# Side-chain swaps in a minibinder against a Lokiarchaeota PHP domain protein

Target, a PHP domain-containing protein from a Candidatus Lokiarchaeota archaeon: MSSKNAKNKKSIKSMIFDLHLHLEGRSPCSILSQNQLIDKISPKLDGICITDHNIIKPIKKFYMFNIKVFFGVEIWSELGDILAYGINILPSKNSNAKQIIDFVHKHNGVAIAAHPFSNRHVAFGDKVYEYDFDAIEINGAISNNANKLAEQAAKNMEIPLIGGSDAHSVNQLNSIGTKFKIKIRRIEDIVKAIKLGKCEVIGINKKDTH

Starting binder, 63 residues: VKKFDQPPTKLEVQGVEQMINELGSEDLLRRHEAAVASGDAEEYEAVLRETKLGMLAKMAAED

Computed backbone of the complex, before any changes:
């Protein structure tokens, strides 16, 4: 009865997300409109996580055909930008980097060092090694050299990589994503996948990324 | 002096300038312009950090 085995088989489907993008009207530096996002998002993606600066509140009535939409946040700190997933409230605006990361963990989320080696952002640099990050970002909007340093840091810290476009305009969409090795139905599954290291960085459009 | 690996885009420069204008800091505006023109990555990061912290303080003061 081979059909019984087919029904009993765990369906492990890779799902590809862009975990880092910014919307016009929510992030100060973004000109990426909701309509442009809907119109131009790659069909290779199964989902996105919108991560505006210091805003975690979901957009009401925002749906995309065949694309899961979740909301995280990119939190500013004195040392660098911190991506957070799986939280519903923000830490105090007076929080330092350590307090932000501790807050995220207390609320069952994951904290990721955003573009930690970019030298055109406020970025942790070598201080990334001193903090309890759950992952390091490979970022679609920065140089290959900066991303190579981030890759080395994740290896040295023995934590996973995640990928995001950091799109602020339609031209920045669809560069880099995160391939999840588990089924993603809600934001808590992203948190779980990152904590388990069941994620890897993937190029979305086959372009030279250097 | 450290130079940019990849300089900020025109859009990024304009967005930072908008934030500095919201803070009303003529000093940050001059420093930002100088850092962009000279390619001084360390000064640019310092300006951006001070700008972001100022915006956070403004947001925290909002009722």
């Amino acid at each position: 009865m081979s059909s019984k085995n087919a029904k009993n088989k765990k369906s492990i489907k890779s799902m590809i997300f862009d975990l880092h993008l910014h919307l016009e009207g929510r992030s100060p530096c973004s000109i990426l409109s909701q309509n442009q996002l809907i119109d131009k998002i790659s069909p290779k993606l199964d989902g996105i996580c919108i991560t505006d600066h210091n805003i975690i509140k979901p957009i009401k009535k925002f749906y995309m055909f065949n694309i899961k939409v979740f909301f995280g946040v990119e939190i500013w700190s004195e040392l660098g930008d911190i991506l957070a997933y799986g939280i519903n409230i923000l830490p105090s605006k007076n929080s330092n980097a350590k307090q932000i990361i501790d807050f995220v963990h207390k609320h069952n989320g994951v904290a990721i060092a955003a573009h930690p080696f970019s030298n055109r952002h406020v970025a942790f640099g070598d201080k990334v090694y001193e903090y309890d990050f759950d992952a390091i970002e490979i970022n679609g909007a920065i140089s290959n050299n900066a991303n190579k340093l981030a890759e080395q840091a994740a290896k040295n810290m023995e934590i996973p990589l995640i990928g995001g476009s950091d799109a602020h305009s339609v031209n920045q969409l669809n560069s880099i994503g995160t391939k999840f090795k588990i089924k993603i139905r809600r934001i808590e599954d992203i948190v779980k996948a990152i904590k388990l290291g069941k994620c890897e960085v993937i190029g979305i459009n086959k372009k030279d990324t250097h | 002096v450290k130079k940019f690996d990849q300089p900020p885009t025109k859009l990024e420069v304009q967005g930072v300038e908008q934030m500095i204008n919201e803070l009303g800091s003529e000093d940050l505006l001059r420093r930002h312009e100088a850092a962009v023109a000279s390619g001084d990555a360390e000064e640019y990061e310092a300006v951006l950090r001070e700008t972001k912290l100022g915006m956070l303080a403004k947001m925290a003061a909002e009722d």

The site was mostly loops. The binder's N-terminal loop lay along target N119, R120, I142 and S143, while its first helix reached target P28, I31, W76 and R120. Its third helix ran across target R120 to V122, W76, E78, D81 and K93.

All structures and binding effects here were computed, not measured. Each round made swaps in the working design, meaning the best binder so far, and was compared with it.

## Round 1: L48S/R49F/L56Y

This variant was a poorer predicted binder. Binder L48 had rested on target H121 and V122, R49 had hydrogen-bonded to the target E78 backbone, and L56 had touched target W76 and K93. The variant could not be placed reliably, so the cause stayed unclear.

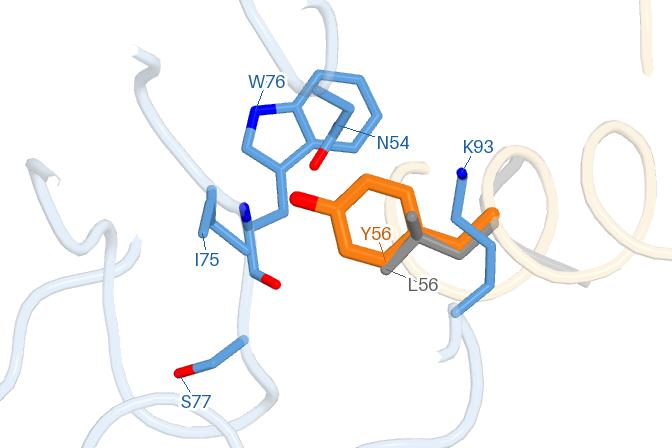
L56Y overlaid on the earlier pose near target W76 and K93, with the old side chain gray, the new one orange and target residues blue. Dashes in these pictures mark polar contacts in a single prediction; the text counts only contacts that most of the models share.

## Round 2: M59R

M59R was a predicted gain and entered the working design. Arginine kept methionine's contact with target K93, while binder D63 gained a salt bridge to that lysine and binder L56 lost touch with it. The benefit may therefore have been indirect.

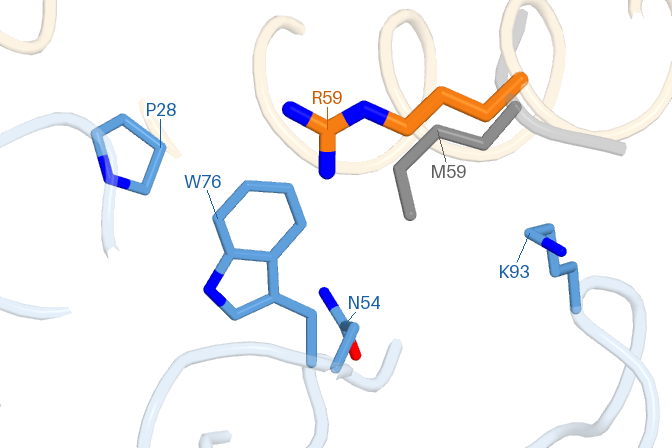
M59R near target N54, W76 and K93.

## Round 3: F4Q/E45Y/R59Y

The calculation strongly disfavored these swaps. The original residues had touched target R120, V122 and K93, respectively. With no dependable pose for the variant, the loss could not be traced to any of them.

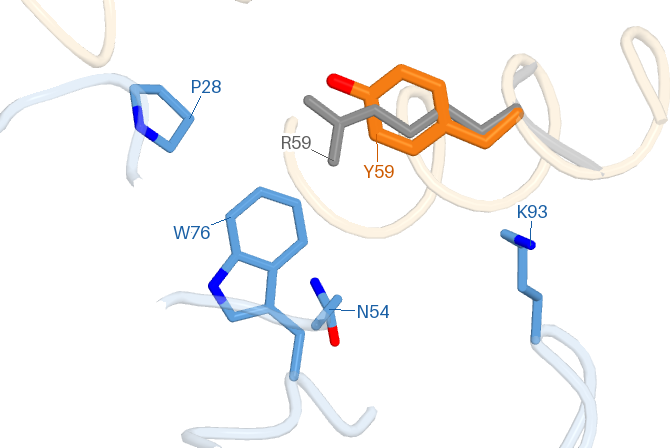
R59Y overlaid on the earlier pose near target W76 and K93.

## Round 4: D5N/K52Y/L56T

A large predicted loss followed, and the binder's placement was uncertain. Binder K52 had lain against target W76 and formed a salt bridge with D81, which tyrosine cannot do. That was a plausible cause, though binder L56, also on W76, and D5, backbone-bonded to target N119, changed too.

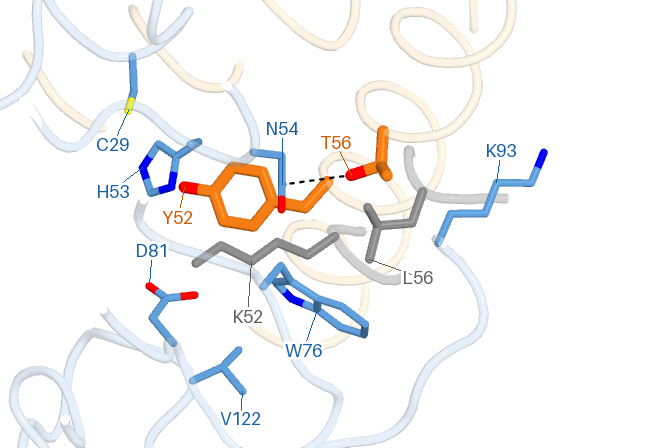
K52Y and L56T near target W76, D81 and K93.

## Round 5: Q6D

By the model, Q6D alone made binding less likely. Aspartate kept glutamine's contact with target I142 and hydrogen bond to the S143 backbone, and also touched R120, though without a salt bridge. Binder R59 lost target K93. The local contacts did not explain the decline.

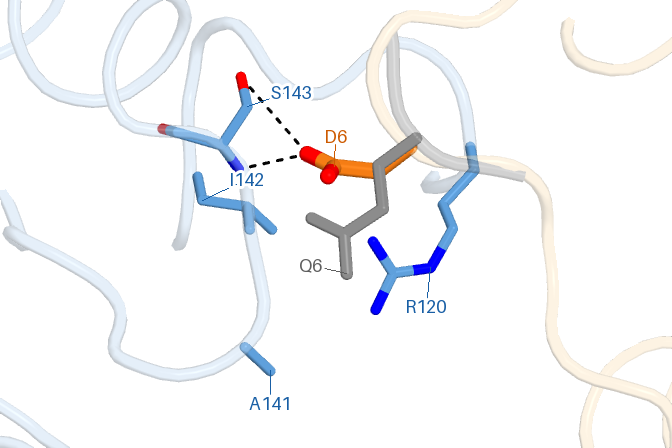
Q6D beside target R120, I142 and S143.

## Round 6: Q6D/L48R/K52R

This combination was expected to enhance affinity greatly and became the working design. Binder D6 now formed a salt bridge with target R120. Binder R48 traded leucine's contacts with target H121 and V122 for a hydrogen bond to the R120 backbone. Binder R52 kept target W76 and D81 while adding V122 and a bond to the S77 backbone. Binder residues 3 to 5 lost their contacts.

Arginine's reach and multiple hydrogen-bond donors suit exposed backbone carbonyls. Since Q6D alone had been disfavored, the arginines probably mattered, separately or in concert with it.

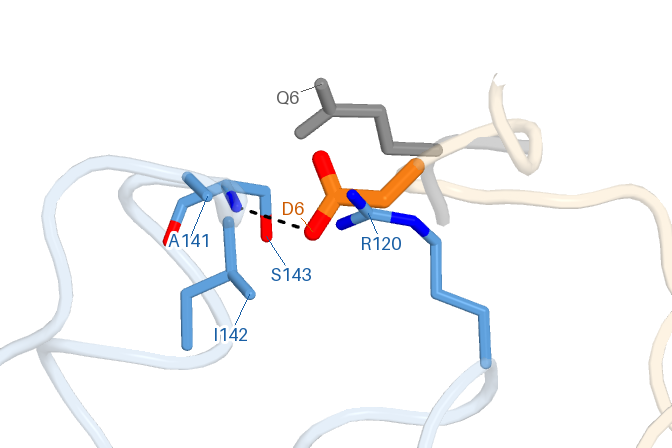
Q6D with target R120, A141, I142 and S143.

## Round 7: F4L/G15F/E45R

The result was a better predicted binder, and all three swaps were carried forward. None of these positions had been holding the target firmly. Now binder L4 touched target N119, R45 hydrogen-bonded to it, and F15 lay against target P28 and C29, a nonpolar patch that glycine had no side chain to cover. Their separate contributions were unresolved.

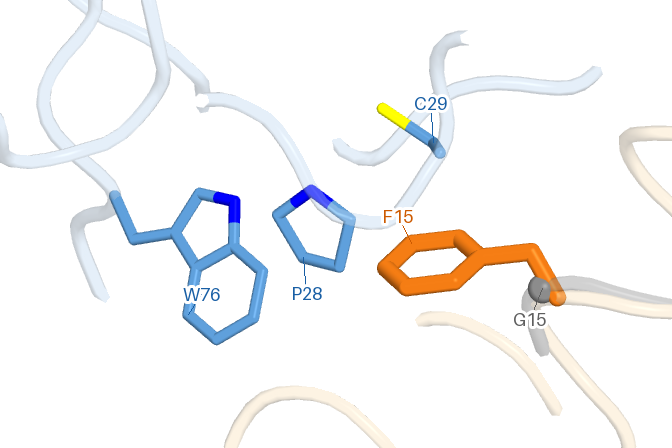
G15F near target P28, C29 and W76.

## Round 8: D6V/E12Y/F15M

These swaps were expected to reduce affinity sharply. Binder M15 still covered target P28 and C29, V6 kept a backbone bond to target R120, and Y12 bonded to target H168. However, both acidic partners of R120 were gone, which likely outweighed the new contacts.

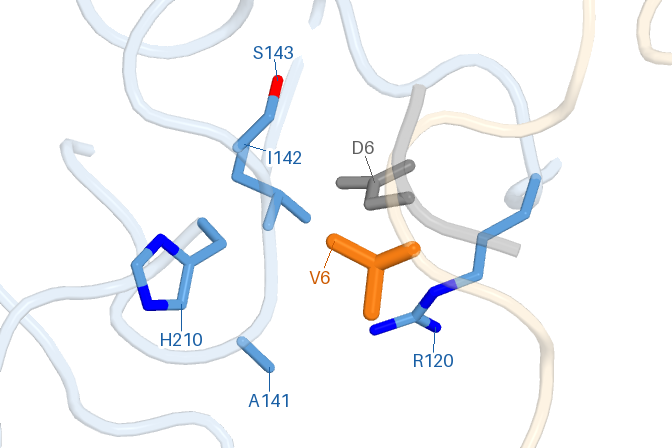
D6V beside target R120, I142 and S143.

## Round 9: L11I/M19L/Y44R

The variant was a much poorer predicted binder. Binder I11 and L19 preserved the contacts with target I31 and W76. Binder R44 only grazed target N119, whereas tyrosine had lain against R120. Replacing that ring with a positive charge near R120 was the likeliest problem.

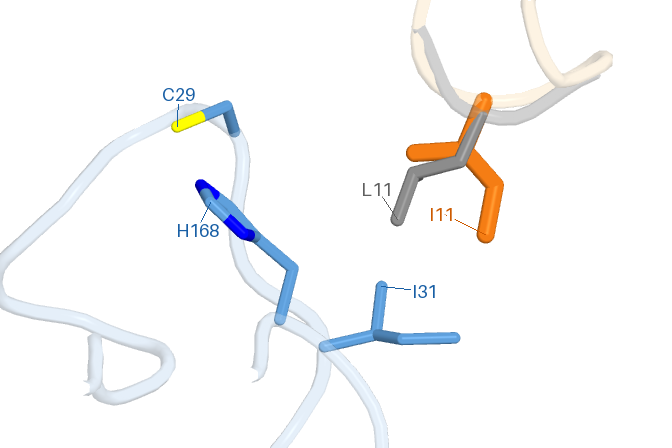
L11I near target C29, I31 and H168.

## Round 10: L4Y/D6E/M55E

The calculation disfavored this set. Binder E6 kept target I142 and the S143 backbone bond but lost the R120 salt bridge, suggesting that charge alone did not secure that pairing. Binder Y4 had less contact with target N119 than leucine had, while E55 moved against target W76.

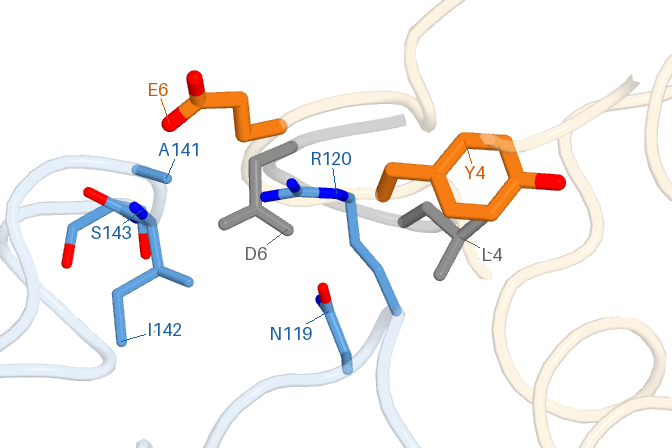
D6E and L4Y near target N119, R120, I142 and S143.

## Round 11: D6T/F15W/R45K

Predicted binding was essentially unchanged, and the working design stayed. Binder T6 only brushed its target neighbors, and K45 touched target N119 without arginine's hydrogen bond. Binder W15, however, spread beyond target P28 and C29 to H53 and W76, and binder D5 gained a backbone bond to N119. Gains may have offset losses.

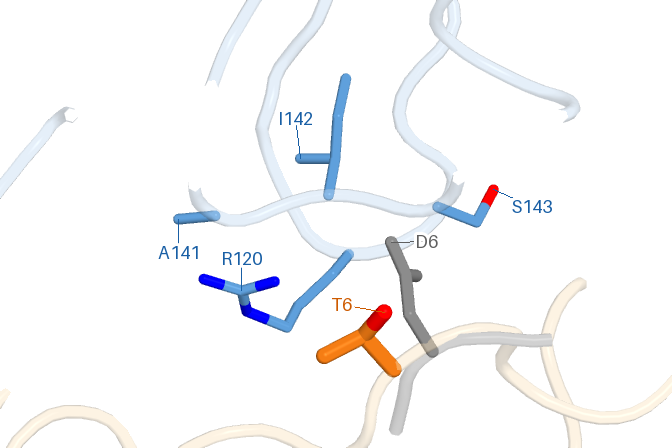
D6T near target R120, A141, I142 and S143.

## Round 12: F15S/R52M/R59M

By the model, this variant was far less likely to bind, and no trustworthy pose emerged. Serine could hardly replace binder F15 over target P28 and C29, nor could methionine pair with target D81 as R52 had. Binder R59, by then against target N54 and W76, was also removed.

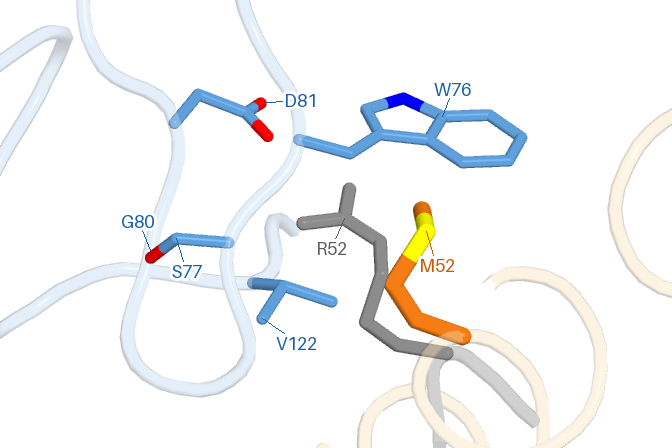
R52M overlaid on the earlier pose near target W76, S77, D81 and V122.

## Round 13: D6F/R49Y/R59Y

This was a predicted loss. Binder Y49 bonded to the target L79 and A123 backbones, where arginine had by then made only slight contact, and Y59 touched target W76 and K93. Binder F6 reached target H210 but gave up the R120 salt bridge and S143 bond, possibly the greater cost.

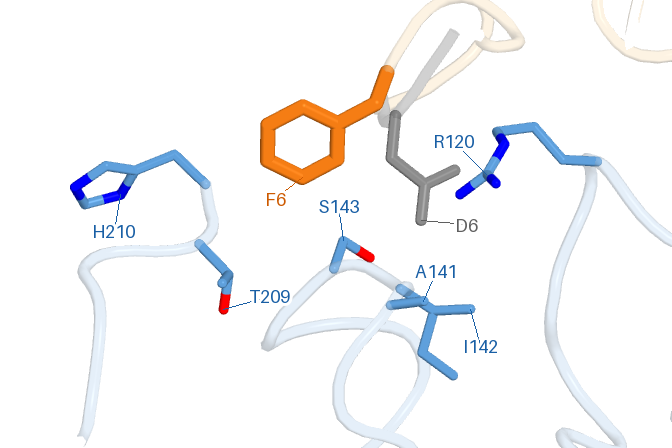
D6F near target R120, I142, S143 and H210.

## Round 14: Y44P

Y44P alone was strongly disfavored by the calculation. Tyrosine's contact with target R120 vanished, and binder L4 left target N119. Proline may also have distorted the third helix, so the loss need not have reflected the ring alone.

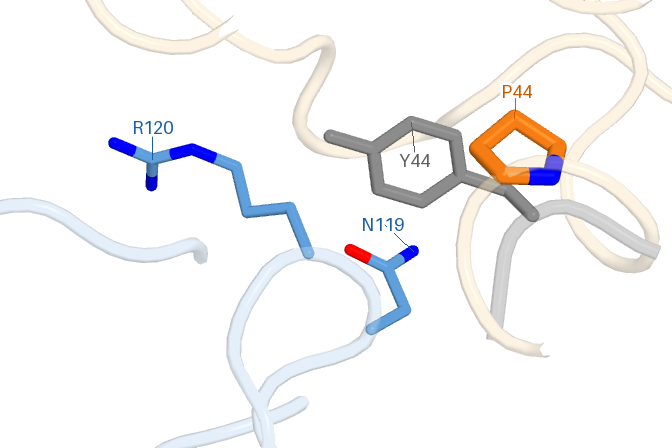
Y44P near target N119 and R120.

## Round 15: R52T

This single swap produced a large predicted loss. Threonine touched only target V122, giving up W76, the S77 backbone bond and the D81 salt bridge. Together with the tyrosine and methionine variants, this pointed to a need for a long, positive side chain.

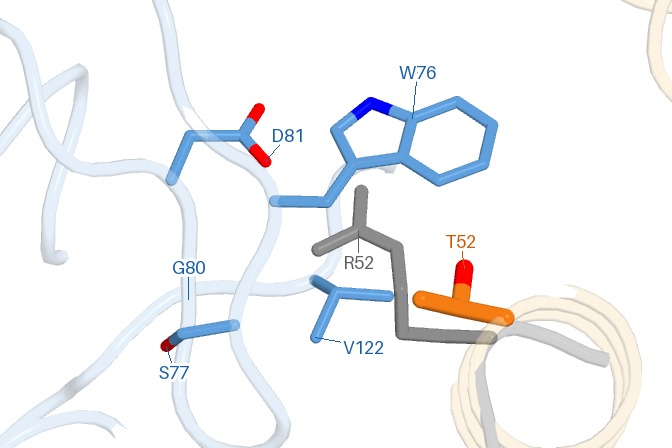
R52T near target W76, S77, D81 and V122.

## Round 16: L4W/R48N/L56Q

Affinity was expected to fall steeply. Binder W4 shifted from target N119 to R120, and the shorter N48 touched target V122 but lost the R120 backbone bond. Binder Q56 left leucine's place against target W76, S77 and E78. The salt bridge from binder D6 also broke, leaving several possible causes.

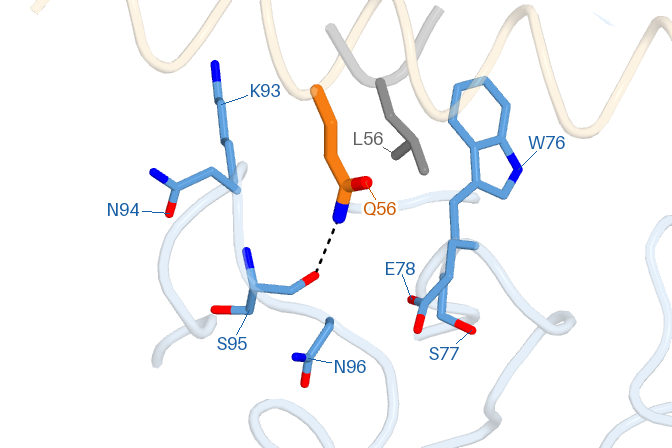
L56Q near target W76, S77, E78 and K93.

## Round 17: L4N/D5N/P8E

These swaps gave a poorer predicted binder. Binder E8 found a hydrogen bond to target S169, but N4 and N5 lost target N119 and S143, respectively. Binder D6 also lost its salt bridge and S143 bond, suggesting that the loop had shifted, perhaps for lack of proline's rigidity.

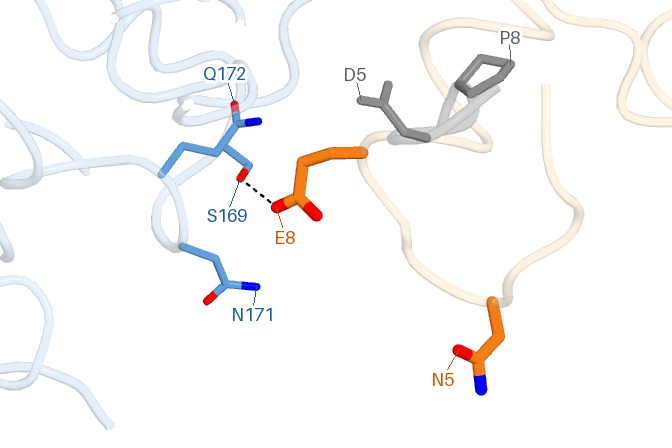
P8E and D5N near target S169, N171 and Q172, with the old binder overlaid on the new pose.

## What this target wants

The best design came from round 7 and carried F4L/Q6D/G15F/E45R/L48R/K52R/M59R. It was a much better predicted binder than the start, with a confidently modelled interface.

Final binder: VKKLDDPPTKLEVQFVEQMINELGSEDLLRRHEAAVASGDAEEYRAVRRETRLGMLAKRAAED

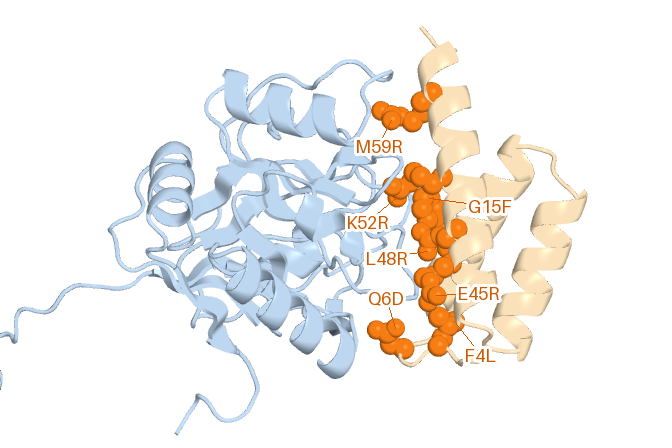
The final complex, with the target pale blue, the binder pale orange and changed side chains as orange spheres.

The predictions most clearly favor arginine at binder position 52, spanning target W76, S77, D81 and V122, and tyrosine at 44, against target R120. They also favor surrounding R120 with binder E12, D6 and a backbone bond from R48. Aspartate at 6 depended on context: it was disfavored alone, and threonine was tolerated alongside other swaps.

Mostly from combined swaps, the predictions support an aromatic residue at binder 15 over target P28 and C29, leucine at 56 beside target W76, and L4 and R45 at target N119. Binder L11 on target I31, M19 on W76 and L53 on E78 rounded out the interface, along with R59, which was favored over methionine.

The calculations argue against short or uncharged residues at 52, proline at 44, and removing both acids beside target R120. New contacts at the edge of the site did not bring a predicted gain when these central ones were lost.